Single and paired replacements in a minibinder against the ATP synthase epsilon chain

The surface covered by the binder lay across several strands and adjoining loops of the ATP synthase epsilon chain from Aeromonadales, and combined aliphatic side chains with threonines and acidic residues. No binding measurements entered this account: every structure and every effect was a computed prediction.

Target sequence: MDSISFHLDVISGVGSLYSGSVKSVRVTGSEGEMGIRYGHAPLLTTIKTGMVSLIDSQDKEDQIYLAGGVLEVQPDSVTILADTALRADDIDEAKAQEAIKNAKESIANHGTGDTDYAHALSRLADAMARLKVVETARNRRR

Starting sequence of the 82-residue binder: SKVKRKAKRIARRILELFREAKKESGDDDEDSEDANKFLRTFAIALNKFMRKIGMPQDDAKLNGKDFSPEDAVDFLSDIISQ

Folding the sequences together gives this model.
């Protein structure tokens, strides 16, 4: 028996990245992983840097990178309002790897200040999250 | 627009959850401060989203060093009433 579908919207400043029926949504963020299926209790939370994995009503998988936003869950729909959202297929792998290199250089050149170090670590974590989304999409694209 | 309608619904939901949390906090200062933190966090996040979709709000009070729960309620109420 197939899971019941619900509606998912993922919206960012550049427009709607996803709008359609899905069987499940999994949000992976800095605070852990959360799975959503039809009938999930109402929930409102923020998203930091993370990935959304979804399975549509045709059992096709997709991944969306998120860098900040709001997640709203209702029993029959989910809405994500994202600061930045990119579908994994759209992420330029070379640009993501270049961002990781630049973040590593910032850490290596970091002064003695704790604030500069923490900021450089945050940039590295964001760049690596972008790369992880690309790698996951490549492994699941078939 | 559908995006504006969704932002309004989420703003309403934030205020509803805030008011419920405040009512349940009673005299507990820690629970009341947790509710204020919730309200501030979501007001900032929603403001950031609204600016990115080209619908900036009057957010001068939210960009200060501190803002009150009342400032955040006013901000969210303005979104709802547009």
């Amino acid at each position: 028996m197939d899971s019941i579908s619900f509606h998912l919207d993922v919206i960012s400043g550049v427009g709607s990245l996803y709008s359609g029926s899905v069987k499940s949504v999994r949000v992976t963020g800095s605070e852990g992983e959360m799975g959503i299926r039809y009938g999930h209790a109402p929930l409102l939370t923020t998203i930091k840097t993370g990935m959304v994995s979804l399975i549509d009503s045709q059992d096709k998988e997709d991944q969306i990178y998120l860098a900040g936003g709001v997640l709203e869950v209702q029993p029959d729909s989910v809405t994500i309002l994202a600061d930045t959202a990119l579908r994994a297929d759209d992420i330029d792998e070379a640009k993501a790897q270049e961002a990781i290199k630049n973040a590593k250089e910032s850490i290596a050149n970091h002064g003695t200040g704790d604030t500069d170090y923490a900021h450089a670590l945050s940039r590295l974590a964001d760049a690596m999250a972008r790369l992880k989304v690309v790698e996951t999409a490549r492994n699941r694209r078939r | 627009s559908k995006v504006k309608r969704k932002a309004k619904r989420i703003a309403r939901r934030i205020l509803e959850l805030f008011r419920e949390a405040k009512k349940e906090s009673g005299d507990d200062d820690e629970d009341s401060e947790d509710a204020n933190k919730f309200l501030r966090t979501f007001a900032i996040a929603l403001n950031k989203f609204m600016r990115k979709i080209g619908m900036p709000q009057d957010d001068a009070k939210l960009n200060g060093k501190d803002f009150s729960p009342e400032d955040a309620v006013d901000f969210l109420s303005d979104i709802i009433s547009q």

In the starting model, helix 1 of the binder placed Val3 and Lys6 on target Ile11, Ile10 on Glu72 and Leu81, and Ile14 and Leu17 on Leu44. Binder Lys6 and Arg9 formed salt bridges with target Asp9 and Glu72, respectively. From helix 2, Phe42, Phe49 and Lys52 also lay against the target. Each round was compared with the parent sequence, meaning the best design up to that point.

Round 1 combined K6E and R13H in helix 1, and the variant was predicted to bind worse. Binder Glu6 still rested on target Ile11, but put a negative charge beside Asp9, where the lysine had formed a salt bridge. Binder His13 packed against and hydrogen-bonded to target Glu72, which Arg13 had only grazed. Elsewhere, binder Ile53 reached target Gly13, and Phe49 lost contact with Ile11. Repulsion from Asp9 was a plausible cause, although the two replacements were not tested separately. Neither was kept.

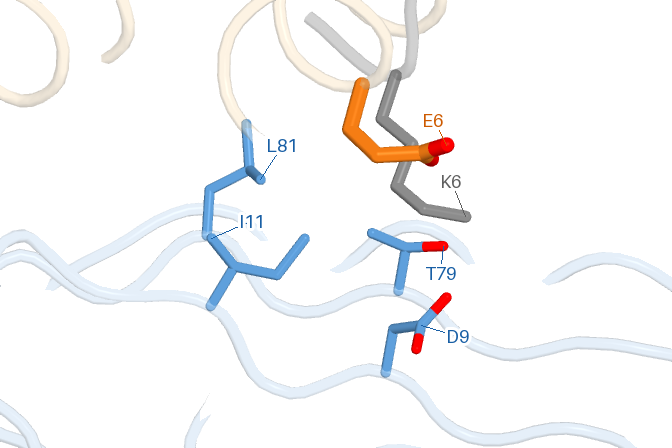
K6E is shown with target Asp9, Ile11, Thr79 and Leu81, with the old side chain in gray, the new one in orange and target residues in blue. These views use one predicted model apiece and draw its polar contacts as dashes; the text counts only contacts that most of the models share.

In round 2, F49M in helix 2 gave a much lower predicted affinity. Binder Phe49 had lain against target Ile11, Ser12 and Leu81, whereas the methionine variant could not be placed reliably on the target. Methionine is also hydrophobic, so the result suggested that this site needed the broad, rigid shape of the ring. Phenylalanine was retained.

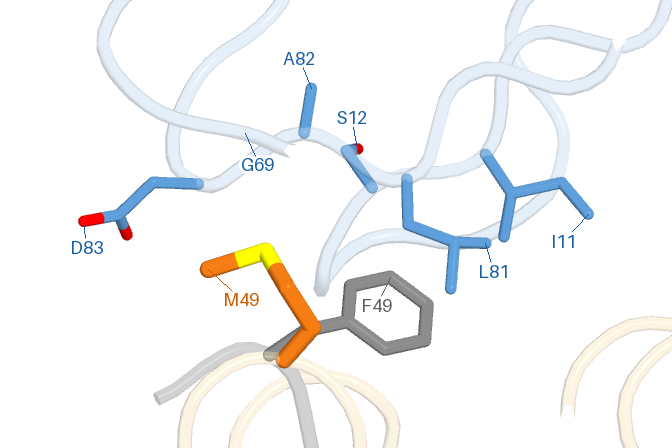
F49M is shown among target residues including Ile11, Ser12 and Leu81.

The helix 2 replacement K52H, in round 3, was predicted to be deleterious. Both the lysine and the histidine packed against target Asp83, so the contacts alone did not explain the difference. Histidine is shorter and mostly uncharged at neutral pH, and may have complemented the acidic loop less well. The parent sequence was unchanged.

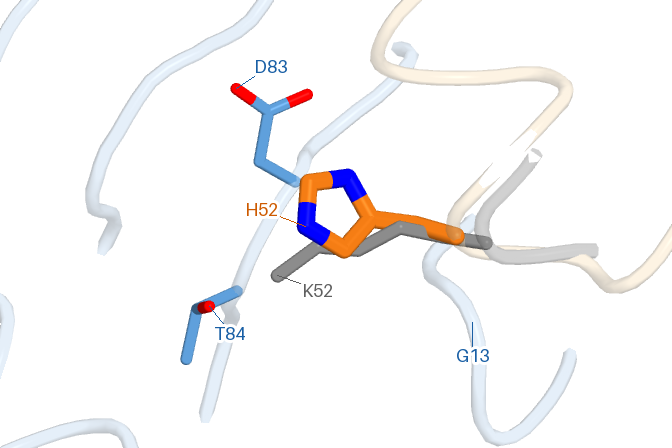
K52H is shown with target Gly13, Asp83 and Thr84.

Round 4 introduced K48Y, one turn earlier in helix 2, and predicted affinity fell sharply. Binder Lys48 had made only glancing contact with target Asp83, yet the tyrosine variant yielded no dependable model of the complex. Exchanging a flexible cation for a bulky neutral ring may have removed a useful attraction to the aspartate. The replacement was discarded.

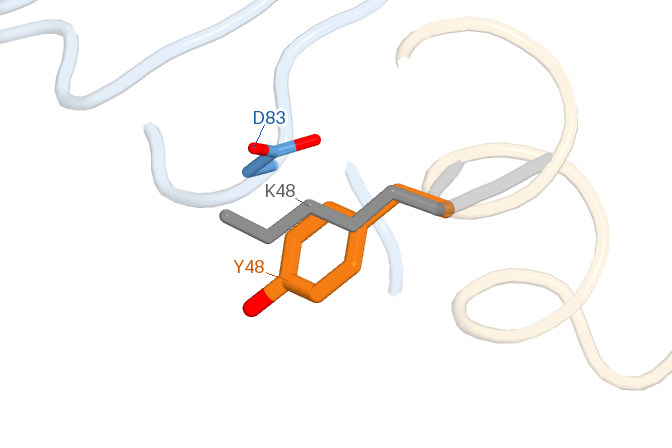
K48Y is shown near target Asp83, with the variant laid onto the earlier design's pose.

K23E, in helix 1, was predicted to be neutral in round 5. Neither side chain made lasting contact with the target, which probably explained why a charge reversal mattered so little. The parent sequence kept Lys23.

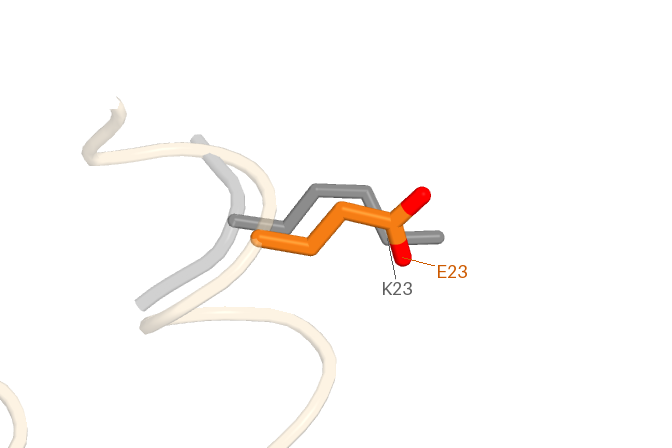
K23E is shown, with no target residue close enough to be drawn.

Round 6 returned to binder position 48 with K48L, and this variant was predicted to bind far worse. The light contact of the lysine with target Asp83 again gave way to an uncertain binding arrangement. Leucine and tyrosine differ in shape but both lack a positive charge, which pointed to charge as the missing property. Leucine was not adopted.

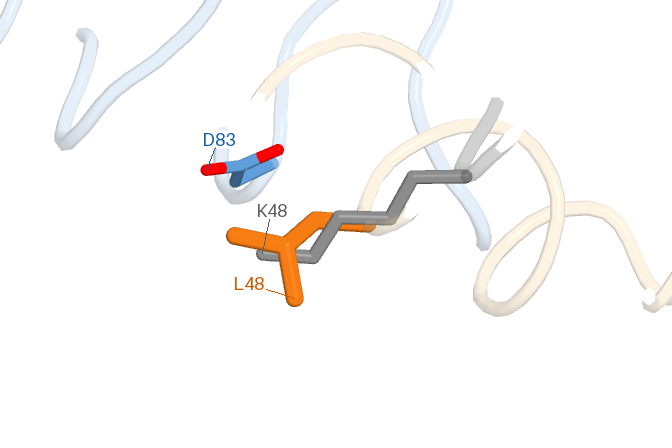
K48L is shown near target Asp83.

In round 7, K48R at the same position was predicted to be beneficial. Where the lysine had scarcely reached target Asp83, the arginine packed against it and formed a salt bridge. Its long side chain ends in a guanidinium group well suited to pairing with a carboxylate. Together with the tyrosine and leucine results, this suggested a preference for a cation able to reach Asp83. The variant became the parent sequence.

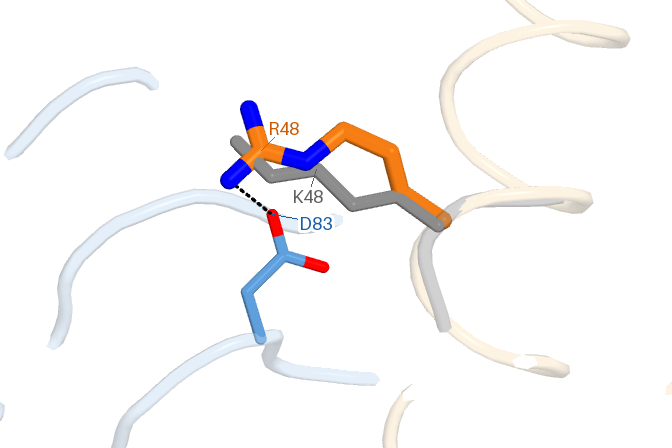
K48R is shown with target Asp83.

The neighbouring replacement F49Y, in round 8, was predicted to be strongly deleterious. In the new parent sequence, binder Phe49 rested on target Ile11 and Leu81, but with tyrosine no reliable bound structure emerged. The added hydroxyl may have been too large or too polar for the site. As methionine had also fared poorly, the position appeared to need both the shape and the nonpolar character of phenylalanine, which was retained.

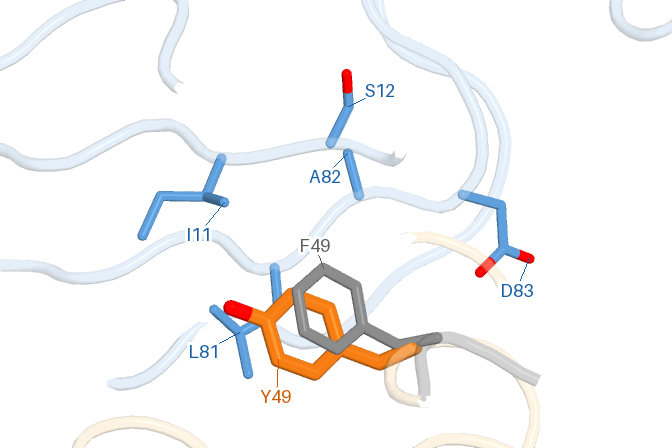
F49Y is shown near target residues including Ile11, Ser12 and Leu81, with the variant laid onto the earlier design's pose.

Predicted affinity was higher in round 9, which introduced F42L in helix 2. The leucine covered the same target residues as the phenylalanine: Leu44, Thr45, Thr46 and Val70. Binder Thr41 now packed on target Thr46 and Phe49 regained Ser12, while Lys6 lost its packing against Asp9. The smaller hydrophobic side chain may have let helix 2 settle more closely onto the strands. F42L was carried forward alongside K48R.

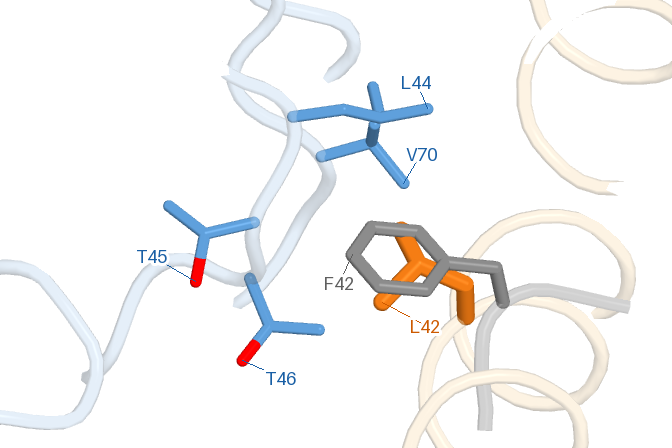
F42L is shown with target Leu44, Thr45, Thr46 and Val70.

With N47G in helix 2, the round 10 variant was predicted to bind worse. Neither residue held a contact with the target, but binder Leu42 lost its packing on target Val70. Glycine tends to destabilize helices, so the effect may have been transmitted through a looser helix 2. Asn47 remained.

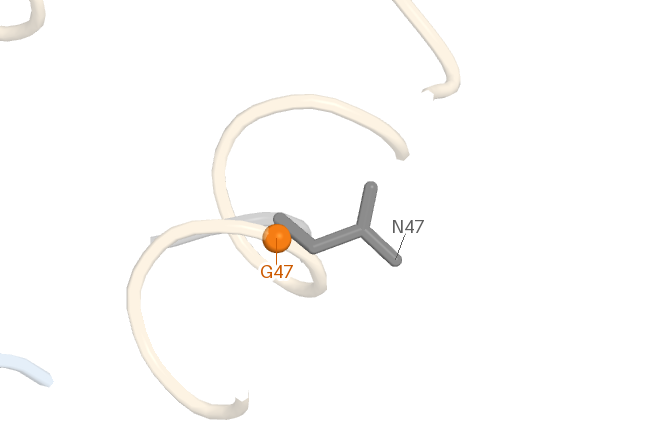
N47G is shown, with no target residue close enough to be drawn.

Round 11 made the helix 1 replacement E20R, for which predicted affinity was much lower. Neither side chain consistently touched the target, and the only loss was the packing of binder Thr41 on target Thr46. This did not readily account for so large an effect, although the charge reversal might have disturbed interactions within the binder. Glu20 was kept.

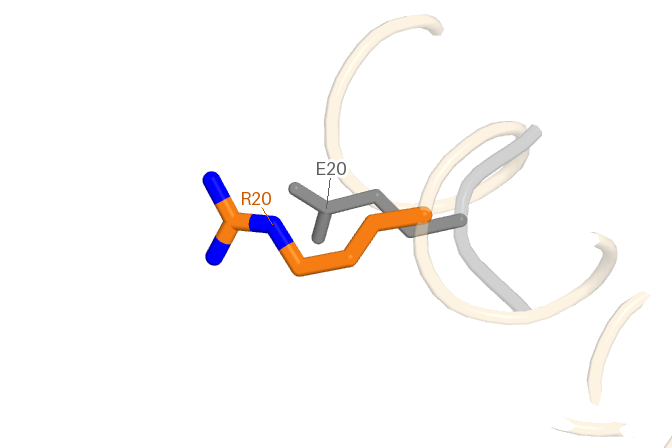
E20R is shown, with no target residue close enough to be drawn.

Round 12 paired F38W with L39V in helix 2, and the variant was predicted to bind better. Binder Phe38 had only brushed target Leu44, whereas Trp38 formed a hydrogen bond to its backbone, as the indole NH allows and a phenyl ring does not. Position 39 stayed clear of the target with either residue. Binder Ile10 and Arg13 also gained packing on Leu44. The new hydrogen bond offered an explanation, but the contribution of each replacement was not isolated. Both entered the parent sequence.

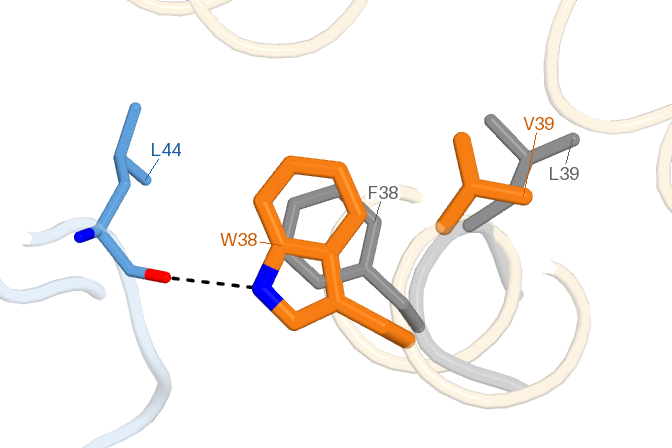
F38W and L39V are shown with target Leu44.

In round 13, T41D in helix 2 left predicted affinity about the same. Binder Thr41 had packed on target Thr46, and the aspartate retained only a marginal contact. That packing therefore seemed to contribute little by itself. The parent sequence kept the threonine.

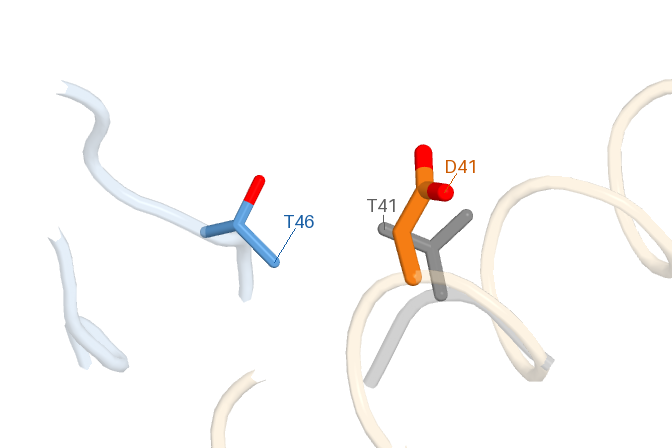
T41D is shown with target Thr46.

I80V, in helix 3, was predicted to be neutral in round 14. Neither residue engaged the target, and the binder apparently tolerated the loss of a methylene group there. The replacement was not carried forward.

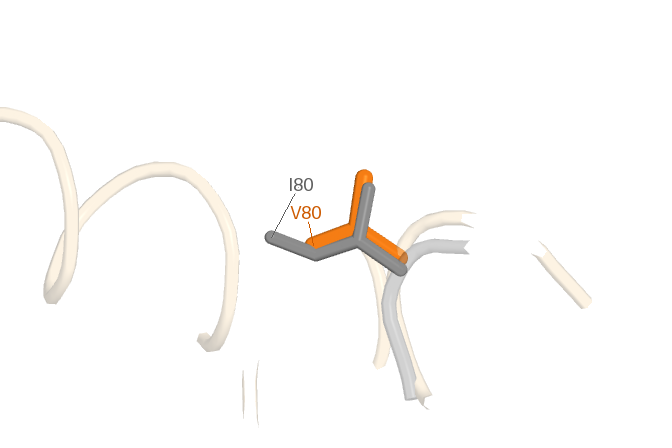
I80V is shown, with no target residue close enough to be drawn.

Round 15 combined R13P and L17Q in helix 1, giving a variant predicted to bind far worse. Both original side chains had packed on target Leu44, and without them the position of the binder became uncertain. Proline interrupts the backbone hydrogen bonding of a helix, and glutamine offers a polar amide to a hydrophobic partner. Either could have been responsible, and both were discarded.

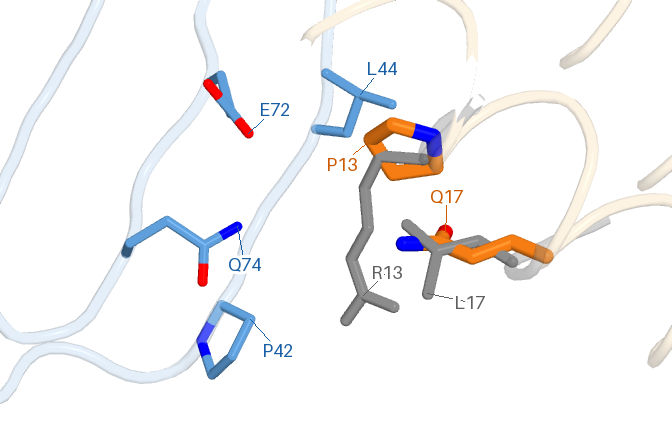
R13P and L17Q are shown with target Pro42, Leu44, Glu72 and Gln74.

The helix 2 pair A45G and K52L, in round 16, was predicted to be strongly deleterious. Binder Ala45 had lightly touched target Thr46, Gly69, Val70 and Asp83, of which the glycine brushed only Val70. Leu52 still lay against target Asp83 but, like the earlier histidine, lacked the full charge of lysine. Binder Ile10 also lost contact with target Leu44. A more flexible helix and weaker attraction to Asp83 were both plausible, and could not be separated. Neither replacement was kept.

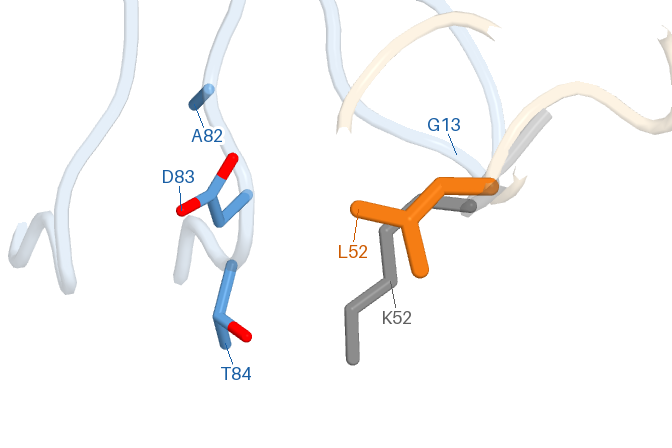
K52L is shown with target Gly13, Ala82, Asp83 and Thr84.

In round 17, R19D in helix 1 made no appreciable difference to predicted affinity. Like position 23, this site had no sustained contact with the target before or after the charge reversal. The parent sequence was unchanged.

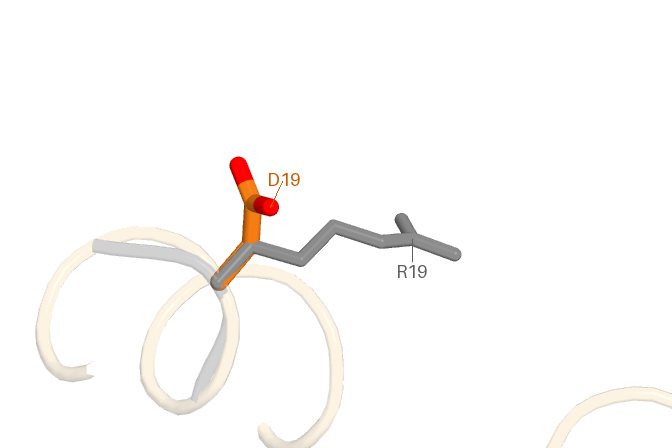
R19D is shown, with no target residue close enough to be drawn.

The best design overall was that of round 12, carrying F38W, L39V, F42L and K48R. It was predicted to bind far better than the starting design, and its interface was modelled with confidence. In this model, binder Arg48 still packed on target Asp83, although the salt bridge of round 7 was no longer evident.

Final sequence: SKVKRKAKRIARRILELFREAKKESGDDDEDSEDANKWVRTLAIALNRFMRKIGMPQDDAKLNGKDFSPEDAVDFLSDIISQ

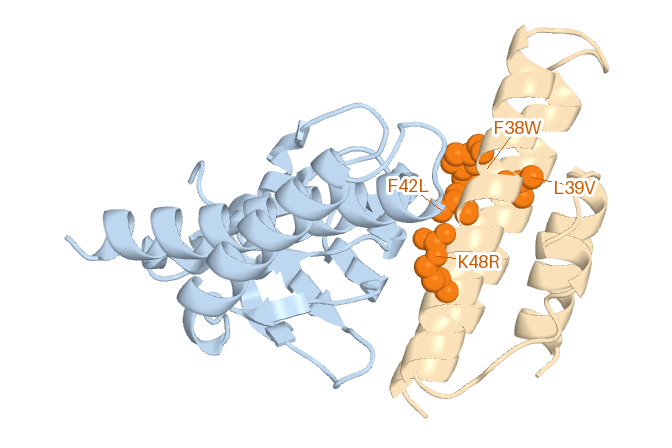
The whole final complex is shown with the target in pale blue, the binder in pale orange and the side chains that differ from the start as orange spheres.

Overall, the predictions favored a closely fitted hydrophobic centre with positive charges facing the target's acidic residues. Binder position 49 was best served by phenylalanine against target Ile11, Ser12 and Leu81, and position 42 by leucine over Leu44, Thr45, Thr46 and Val70. Target Leu44 was further covered by binder Ile10, Arg13, Ile14 and Leu17, and its backbone accepted a hydrogen bond from Trp38, which was favored in combination with Val39. Near target Asp83, the preferred residues were arginine at position 48 and lysine at 52, while binder Lys6 and Arg9 paired with target Asp9 and Glu72.

The predictions disfavored methionine or tyrosine at binder position 49, loss of positive charge at 48 or 52, glycine at 47 and, for unclear reasons, arginine at 20. On evidence from paired replacements only, they also argued against an acid at 6, proline at 13, glutamine at 17 and glycine at 45. Positions 19, 23, 41 and 80 tolerated the replacements tried, with no predicted gain.